Q: The target is phospholipid methyltransferase, with this sequence: MRQTSSPLRAPFGKAGVWALAGASAAAAAAAWWATDSAPYPYAQHRLLDLPLPFLSWERLAEQLRPLPGERMLEIGPGTGLQSLQVAPRLGAEGRLDIVDIQQEMLDHVMRRADATGLDTIVPTLADARELPFEDATFDAAYLVTALGEIPDVPAALSELRRVLKPTGRLVVGEFFDRHQIRPAALARQANAVGLHVIRQSGPALSYFALLRPCTSGSEGRPQAGAADRRATTVDA

The starting minibinder is: GLEEEARRFVRENAHLSPDEFFRRFAIFMDIKFLEAVIELARRGEATGEEVMRRFEEAHEIYIEGLELYLRLQREARQ

The predicted pose of the binder on its target:
């Protein structure tokens, strides 16, 4: 199959709903700009509060905070957008394992990585509900718009908990679409397998959640999550 | 077009660290996408289908720009 930029699974696979959210934000910005007549630069700070599509993907890095030398796991890399942004931040001594159930998707990402000279991305064909990695392997894991498409989310979360180091972290990014896992449901299902939500950022229709392993109990309560809706994580 | 503008942006900013470049390029691409949607709206053509087509185009250009940036960074380290 020839190279194609087809959005088979990643943000483009859910792009219809996500584009509608982005288009709504764009329409609001346009209306504001047209009625205010203010010079465009004066309006830009308010645009940063919108769920803008490309800046939203940059917010993954703010939650994940990749460090040089870390080994990370990405589930469902789609077009490779996050892969190309995360892997450089891990440095030459780091490693990004990408997992997908479709070989075609992995091949697409690897062709892009090869074209850029990134050699720290390692593909694995696997089902996220049964990951072929040892316990406590990864410093971090993340999924962007992928978790809601997995048939048995608790099974996938249990495997992610297993392969994460006890000091590790999980970042889940969910954008508005039919399969979006709501924040409360994520918190409950994660708690059941020993992960608890530490922080959530972004608007309700387009959020990132940071989760960590807990040593016991399913009572991980998102103490900051309800109060931390828009400003505090961006100001850091 | 937008492809040429994005490539120019990348080449002019290829010296920036990944953190700074990725953030600035995302802002650039968001502004360009907003401009495209505003133009569609002014012509009465801002349908969900047309906005989605413009988003898919911008997304591909964004990824290609990231690829170019990474390639230029690698070449500069040689």

A: All structures and effects on binding here are computed, based on how a prediction model judges the interface, and none is measured.

Q: What does F22Y/E67R do to the binder?

A: It is predicted to bind more weakly than the starting design, our first reference. There, binder F22 in helix 2 rests against target Q85 and R89, while E67 in helix 3 forms a salt bridge with target R112. The mutant cannot be placed reliably. Arginine could repel R112, but the added hydroxyl at 22 may also matter.

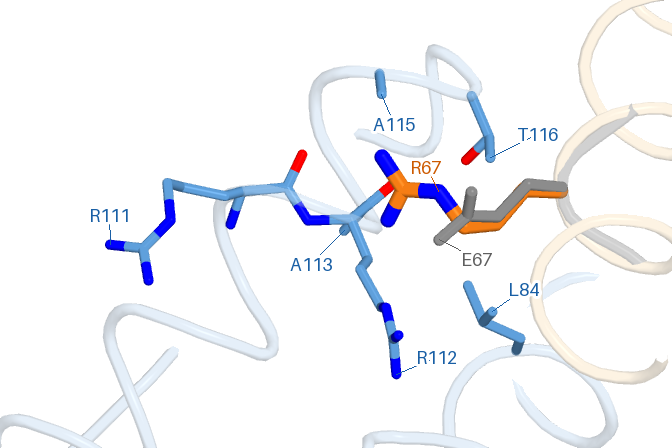
E67R overlaid on the reference pose near target R112 and T116, with the old side chain gray, the new one orange and target residues blue. Dashes in these pictures mark polar contacts in a single prediction; the text follows the consensus of the predictions, so the two can differ.

Q: And R42E/R74Y?

A: Predicted binding is about the same, so the reference stays. Position 42 has no lasting target contact with either charge, and tyrosine at 74 lies against target G117 as arginine does. The binder shifts and its F33 meets target W18, without evident benefit.

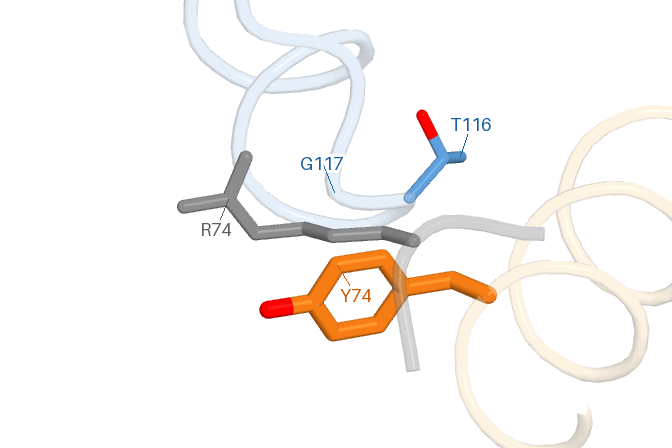
R74Y beside target T116 and G117.

Q: What about I27L/I63L?

A: This mutant is predicted to bind more tightly and becomes the reference. In helix 2, position 27 trades a glancing contact with target L55 for equally light ones with L48 and L52. In helix 3, L63 keeps target L81 and R112 but loses T79, and nearby binder L66 gains target L84. Leucine suits helices better than isoleucine and may settle the interface, though neither edit can be credited alone.

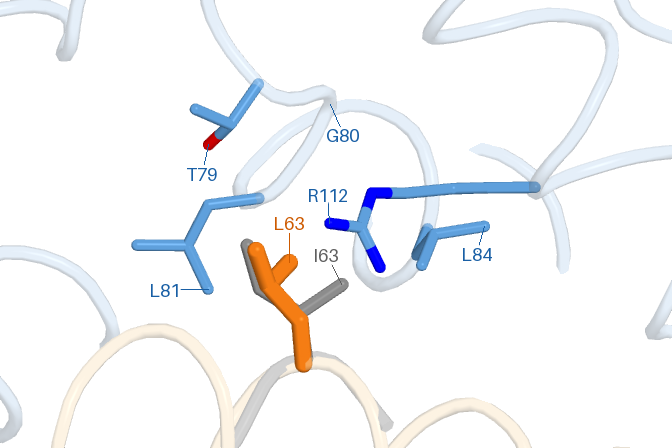
I63L among target T79, L81, L84 and R112.

Q: How does R42L/T47I/Y62W fare?

A: It is predicted to bind much more weakly. In the reference, binder R42 has no stable contact and loop residue T47 only grazes target W18. Y62, in helix 3, sits against target F54 and L81 and hydrogen-bonds to Q85. Tryptophan removes the hydroxyl and may crowd that site, but the mutant has no dependable placement to confirm this.

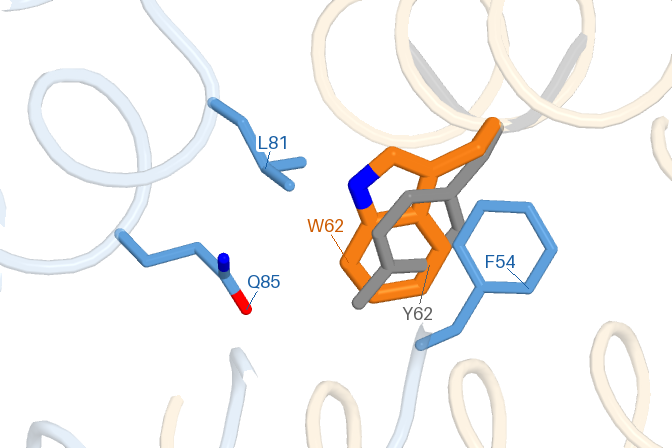
Y62W overlaid on the reference pose near target F54, L81 and Q85.

Q: What happens with P18K?

A: The prediction is much weaker binding. Binder P18, early in helix 2, only brushes target R89, which explains little, and the mutant's position is uncertain. Lysine might repel R89, or proline may help set the start of the helix.

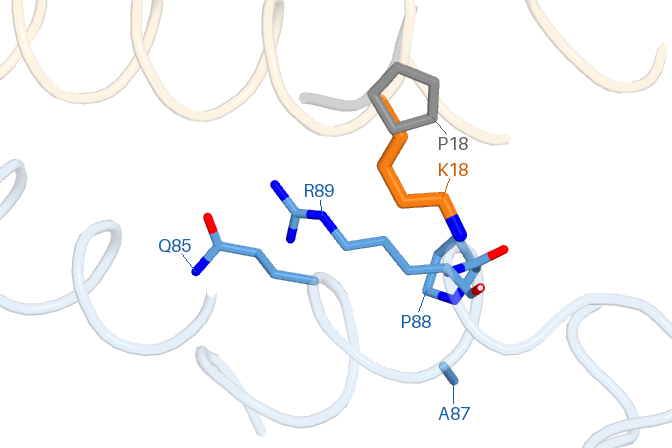
P18K overlaid on the reference pose near target P88 and R89.

Q: And D19F/I31V/V37L, all in helix 2?

A: Together they are predicted to bind much more weakly, with no reliable arrangement of the complex. In the reference, binder D19 forms a salt bridge with target R89, I31 has no persistent contact and V37 skims target A25. Phenylalanine cannot keep that charge pairing, a plausible cause, though it is not isolated.

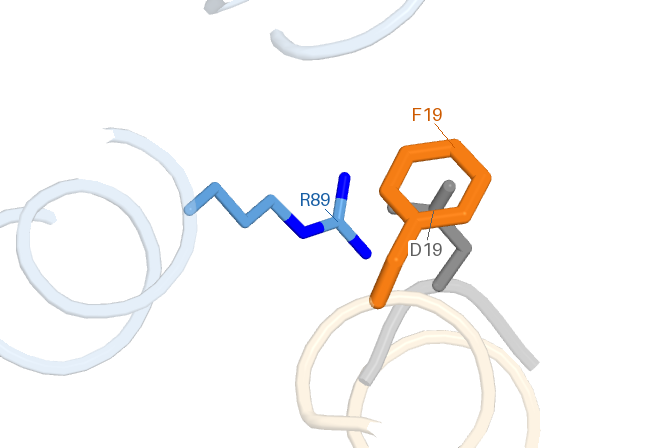
D19F beside target R89.

Q: What does L27S/E67K give?

A: Much weaker predicted binding, and no trustworthy placement. Serine removes the hydrophobic side chain that lightly meets target L48 and L52. Lysine puts a positive charge where binder E67 pairs with target R112 and rests on T116. Either could hurt, though the charge reversal looks more suspect.

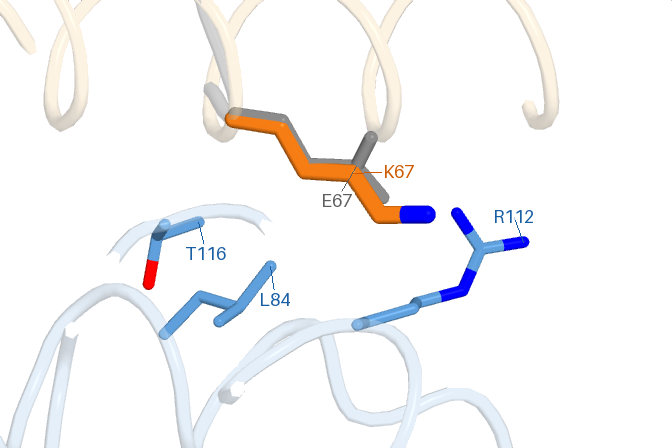
E67K overlaid on the reference pose near target R112 and T116.

Q: What about E3A/F55L/Y62M?

A: It is predicted to bind more tightly, and these edits join the reference. Position 3, in helix 1, has no steady contact before or after. Binder F55 in helix 3 touches target F12, L20, P53, F54 and W57, whereas leucine keeps only P53. M62 retains target F54 and L81 without the hydrogen bond to Q85, and binder H59 loses target W57.

Lost contacts do not explain a gain. Perhaps smaller, more flexible side chains let the helix seat better, but the edits cannot be separated.

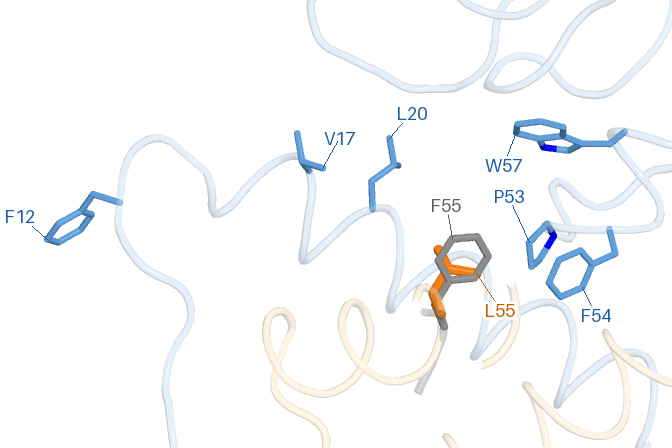
F55L among target F12, L20, P53, F54 and W57.

Q: How about P18Q/A26Y/A58W?

A: This mutant is predicted to bind much more weakly and cannot be positioned with confidence. Binder A26 in helix 2 lies against target F54 and L55, and A58 in helix 3 also meets F54. Large rings may not fit where these methyl groups sit. The proline near target R89 is lost again too, so the blame is unclear.

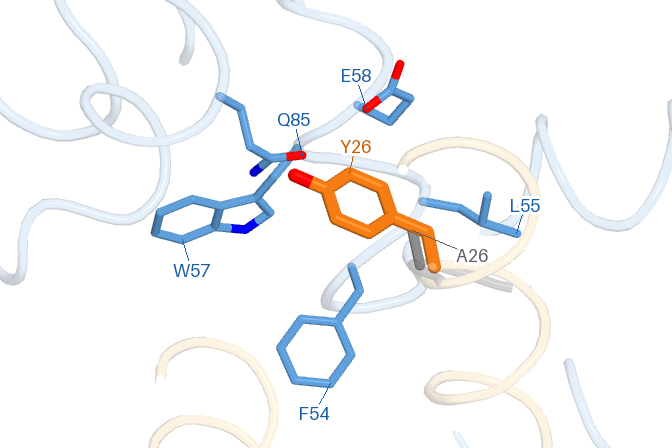
A26Y overlaid on the reference pose near target F54, L55 and E58.

Q: And E49Q/R71M?

A: Predicted binding is essentially unchanged, and the reference stays. Both sit in helix 3: position 49 makes no regular target contact in either form, and position 71 grazes target A115 and T116 in both. Neither charge seems important here.

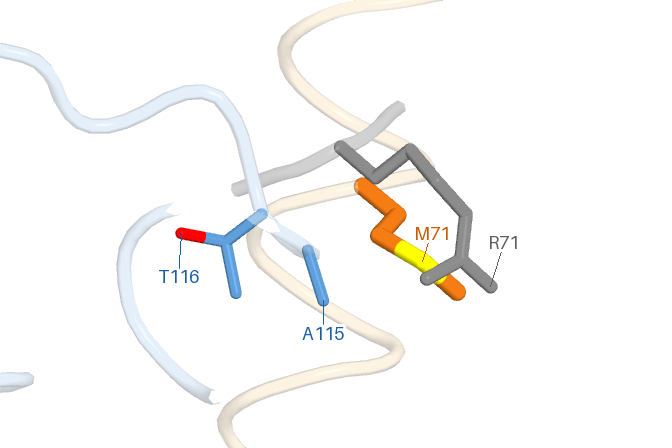
R71M beside target A115 and T116.

Q: What does E64D do?

A: It is predicted to bind more tightly and is carried forward. Binder E64 in helix 3 only just reaches target R112, whereas aspartate forms a salt bridge with it. The binder moves, and its E67 gains target A115. The charge is the same, so the shorter side chain probably positions it better.

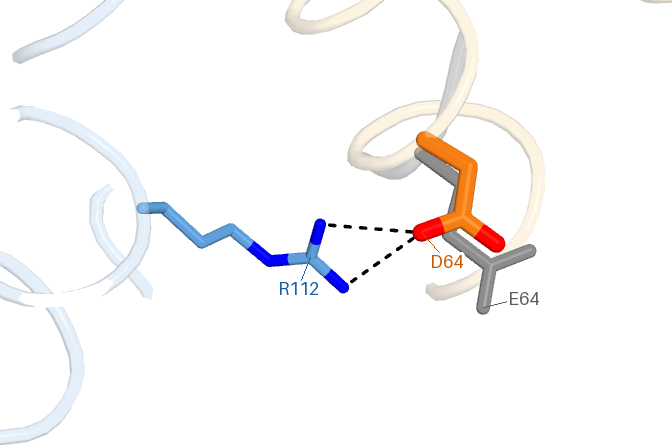
E64D beside target R112.

Q: What about E67K by itself?

A: It is predicted to bind much more weakly. Binder E67 pairs with target R112 and lies against A115 and T116, while the mutant has no credible placement. Reversing this charge is enough on its own, probably by replacing attraction with repulsion, which fits the earlier mutants with lysine or arginine here.

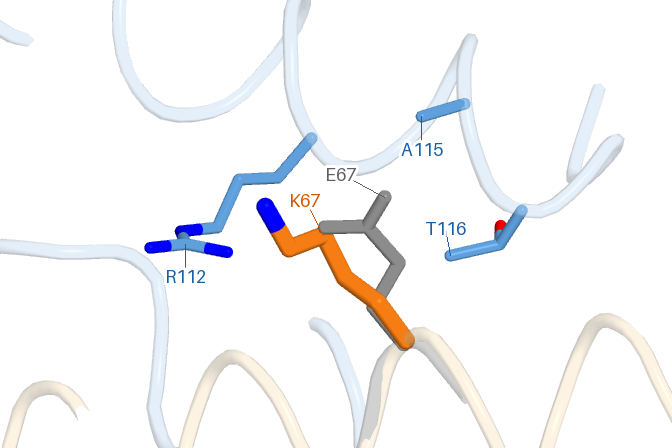
E67K overlaid on the reference pose near target R112, A115 and T116.

Q: And R23Q/L63V/R74D?

A: Predicted binding is much weaker, and the complex is left uncertain. In the reference, binder R23 in helix 2 brushes target L55 and E58, R74 brushes T116 and G117, and L63 sits against L81 and R112. Valine may be too short to fill that space and is less suited to a helix, but the two lost positive charges could contribute.

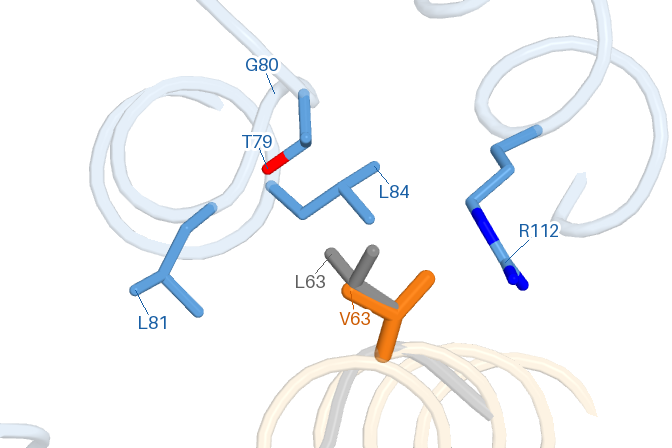
L63V overlaid on the reference pose near target L81 and R112.

Q: How does L63Y/E67L come out?

A: It is predicted to bind much more weakly, with no dependable pose. Tyrosine may be too bulky for the space beside target L81 and R112. Leucine at 67 could still touch target A115 and T116, but cannot form the salt bridge with R112. Either edit could be responsible.

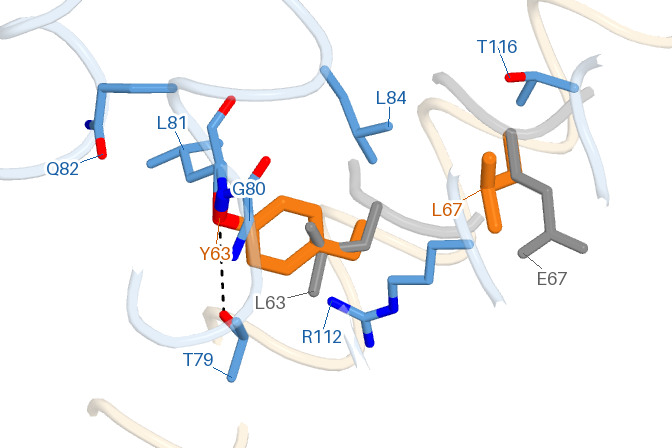
L63Y/E67L near target L81, R112 and T116.

Q: What about A58W alone?

A: This mutant is predicted to bind much more weakly. Alanine sits against target F54, but tryptophan meets target L50 and P51 instead, and the binder is displaced. A new salt bridge between binder R23 and target E58 does not compensate. The ring probably cannot fit beside F54, which may also help explain P18Q/A26Y/A58W.

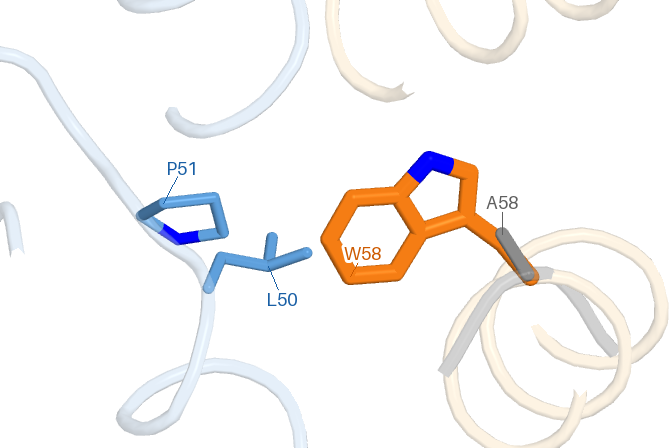
A58W near target L50 and P51, with the old binder overlaid on the new pose.

Q: And R74T?

A: It is predicted to bind about as tightly, so the edit is not kept. Arginine skims target T116 and G117, while threonine hydrogen-bonds to the T116 backbone. The binder shifts and its L34 gains target A25. A hydrogen bond at this edge may add little because water competes for it.

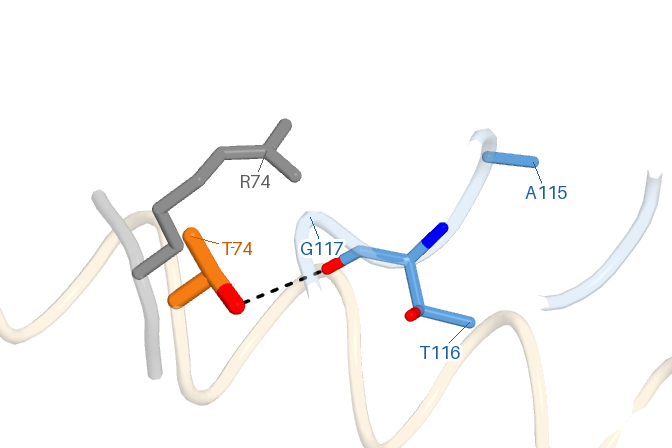
R74T beside target A115, T116 and G117.

Q: What does F22L do?

A: The mutant is predicted to bind much more weakly and has no reliable placement. Binder F22 lies across target Q85, P88 and R89. Leucine is also hydrophobic, but probably cannot replace a flat ring against proline and arginine. The earlier tyrosine keeps a ring, but comes with E67R and cannot be judged separately.

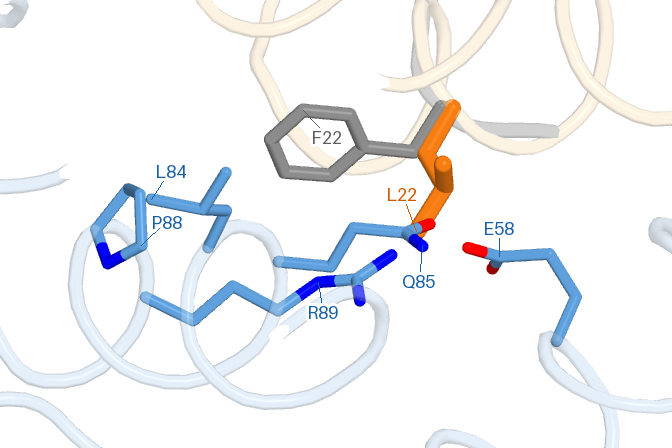
F22L overlaid on the reference pose near target Q85, P88 and R89.

Q: Which design is best overall?

A: The reference carrying E3A/I27L/F55L/Y62M/I63L/E64D. It is predicted to bind much more tightly than the start, with a confidently modelled interface. Its sequence is: GLAEEARRFVRENAHLSPDEFFRRFALFMDIKFLEAVIELARRGEATGEEVMRRLEEAHEIMLDGLELYLRLQREARQ

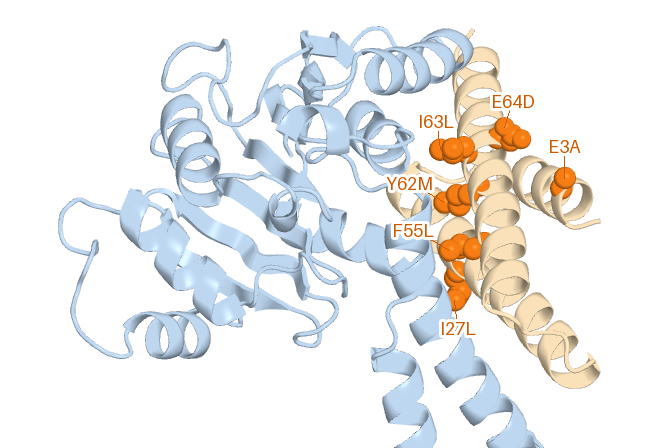
The final complex, with the target pale blue, the binder pale orange and side chains that differ from the start as orange spheres.

Q: What does this target want from a binder?

A: The predictions favor acidic side chains facing its arginines: binder E60, D64 and E67 around target R112, and D19 at target R89. The evidence is clearest for aspartate at 64 and against lysine at 67. Near target R89, they also favor keeping binder P18 and the aromatic F22.

The target's P53 and F54 loop is surrounded by binder A26, M29, F33, L55, A58 and M62, while binder D30 hydrogen-bonds to the backbone of target F54 and L55. Small or moderate hydrophobic side chains appear to suit 55, 58 and 62. Binder L63, L66 and L70 continue that surface over target L81, L84 and P88.

The predictions argue against positive charge at binder positions 18 and 67, leucine at 22 and tryptophan at 58. Large rings at 26, 62 or 63 are suspect too, though tyrosine at 62 is tolerated and those edits never appear alone. Binder positions 42, 49, 71 and 74 accept some changes, but none tried there brings a predicted gain.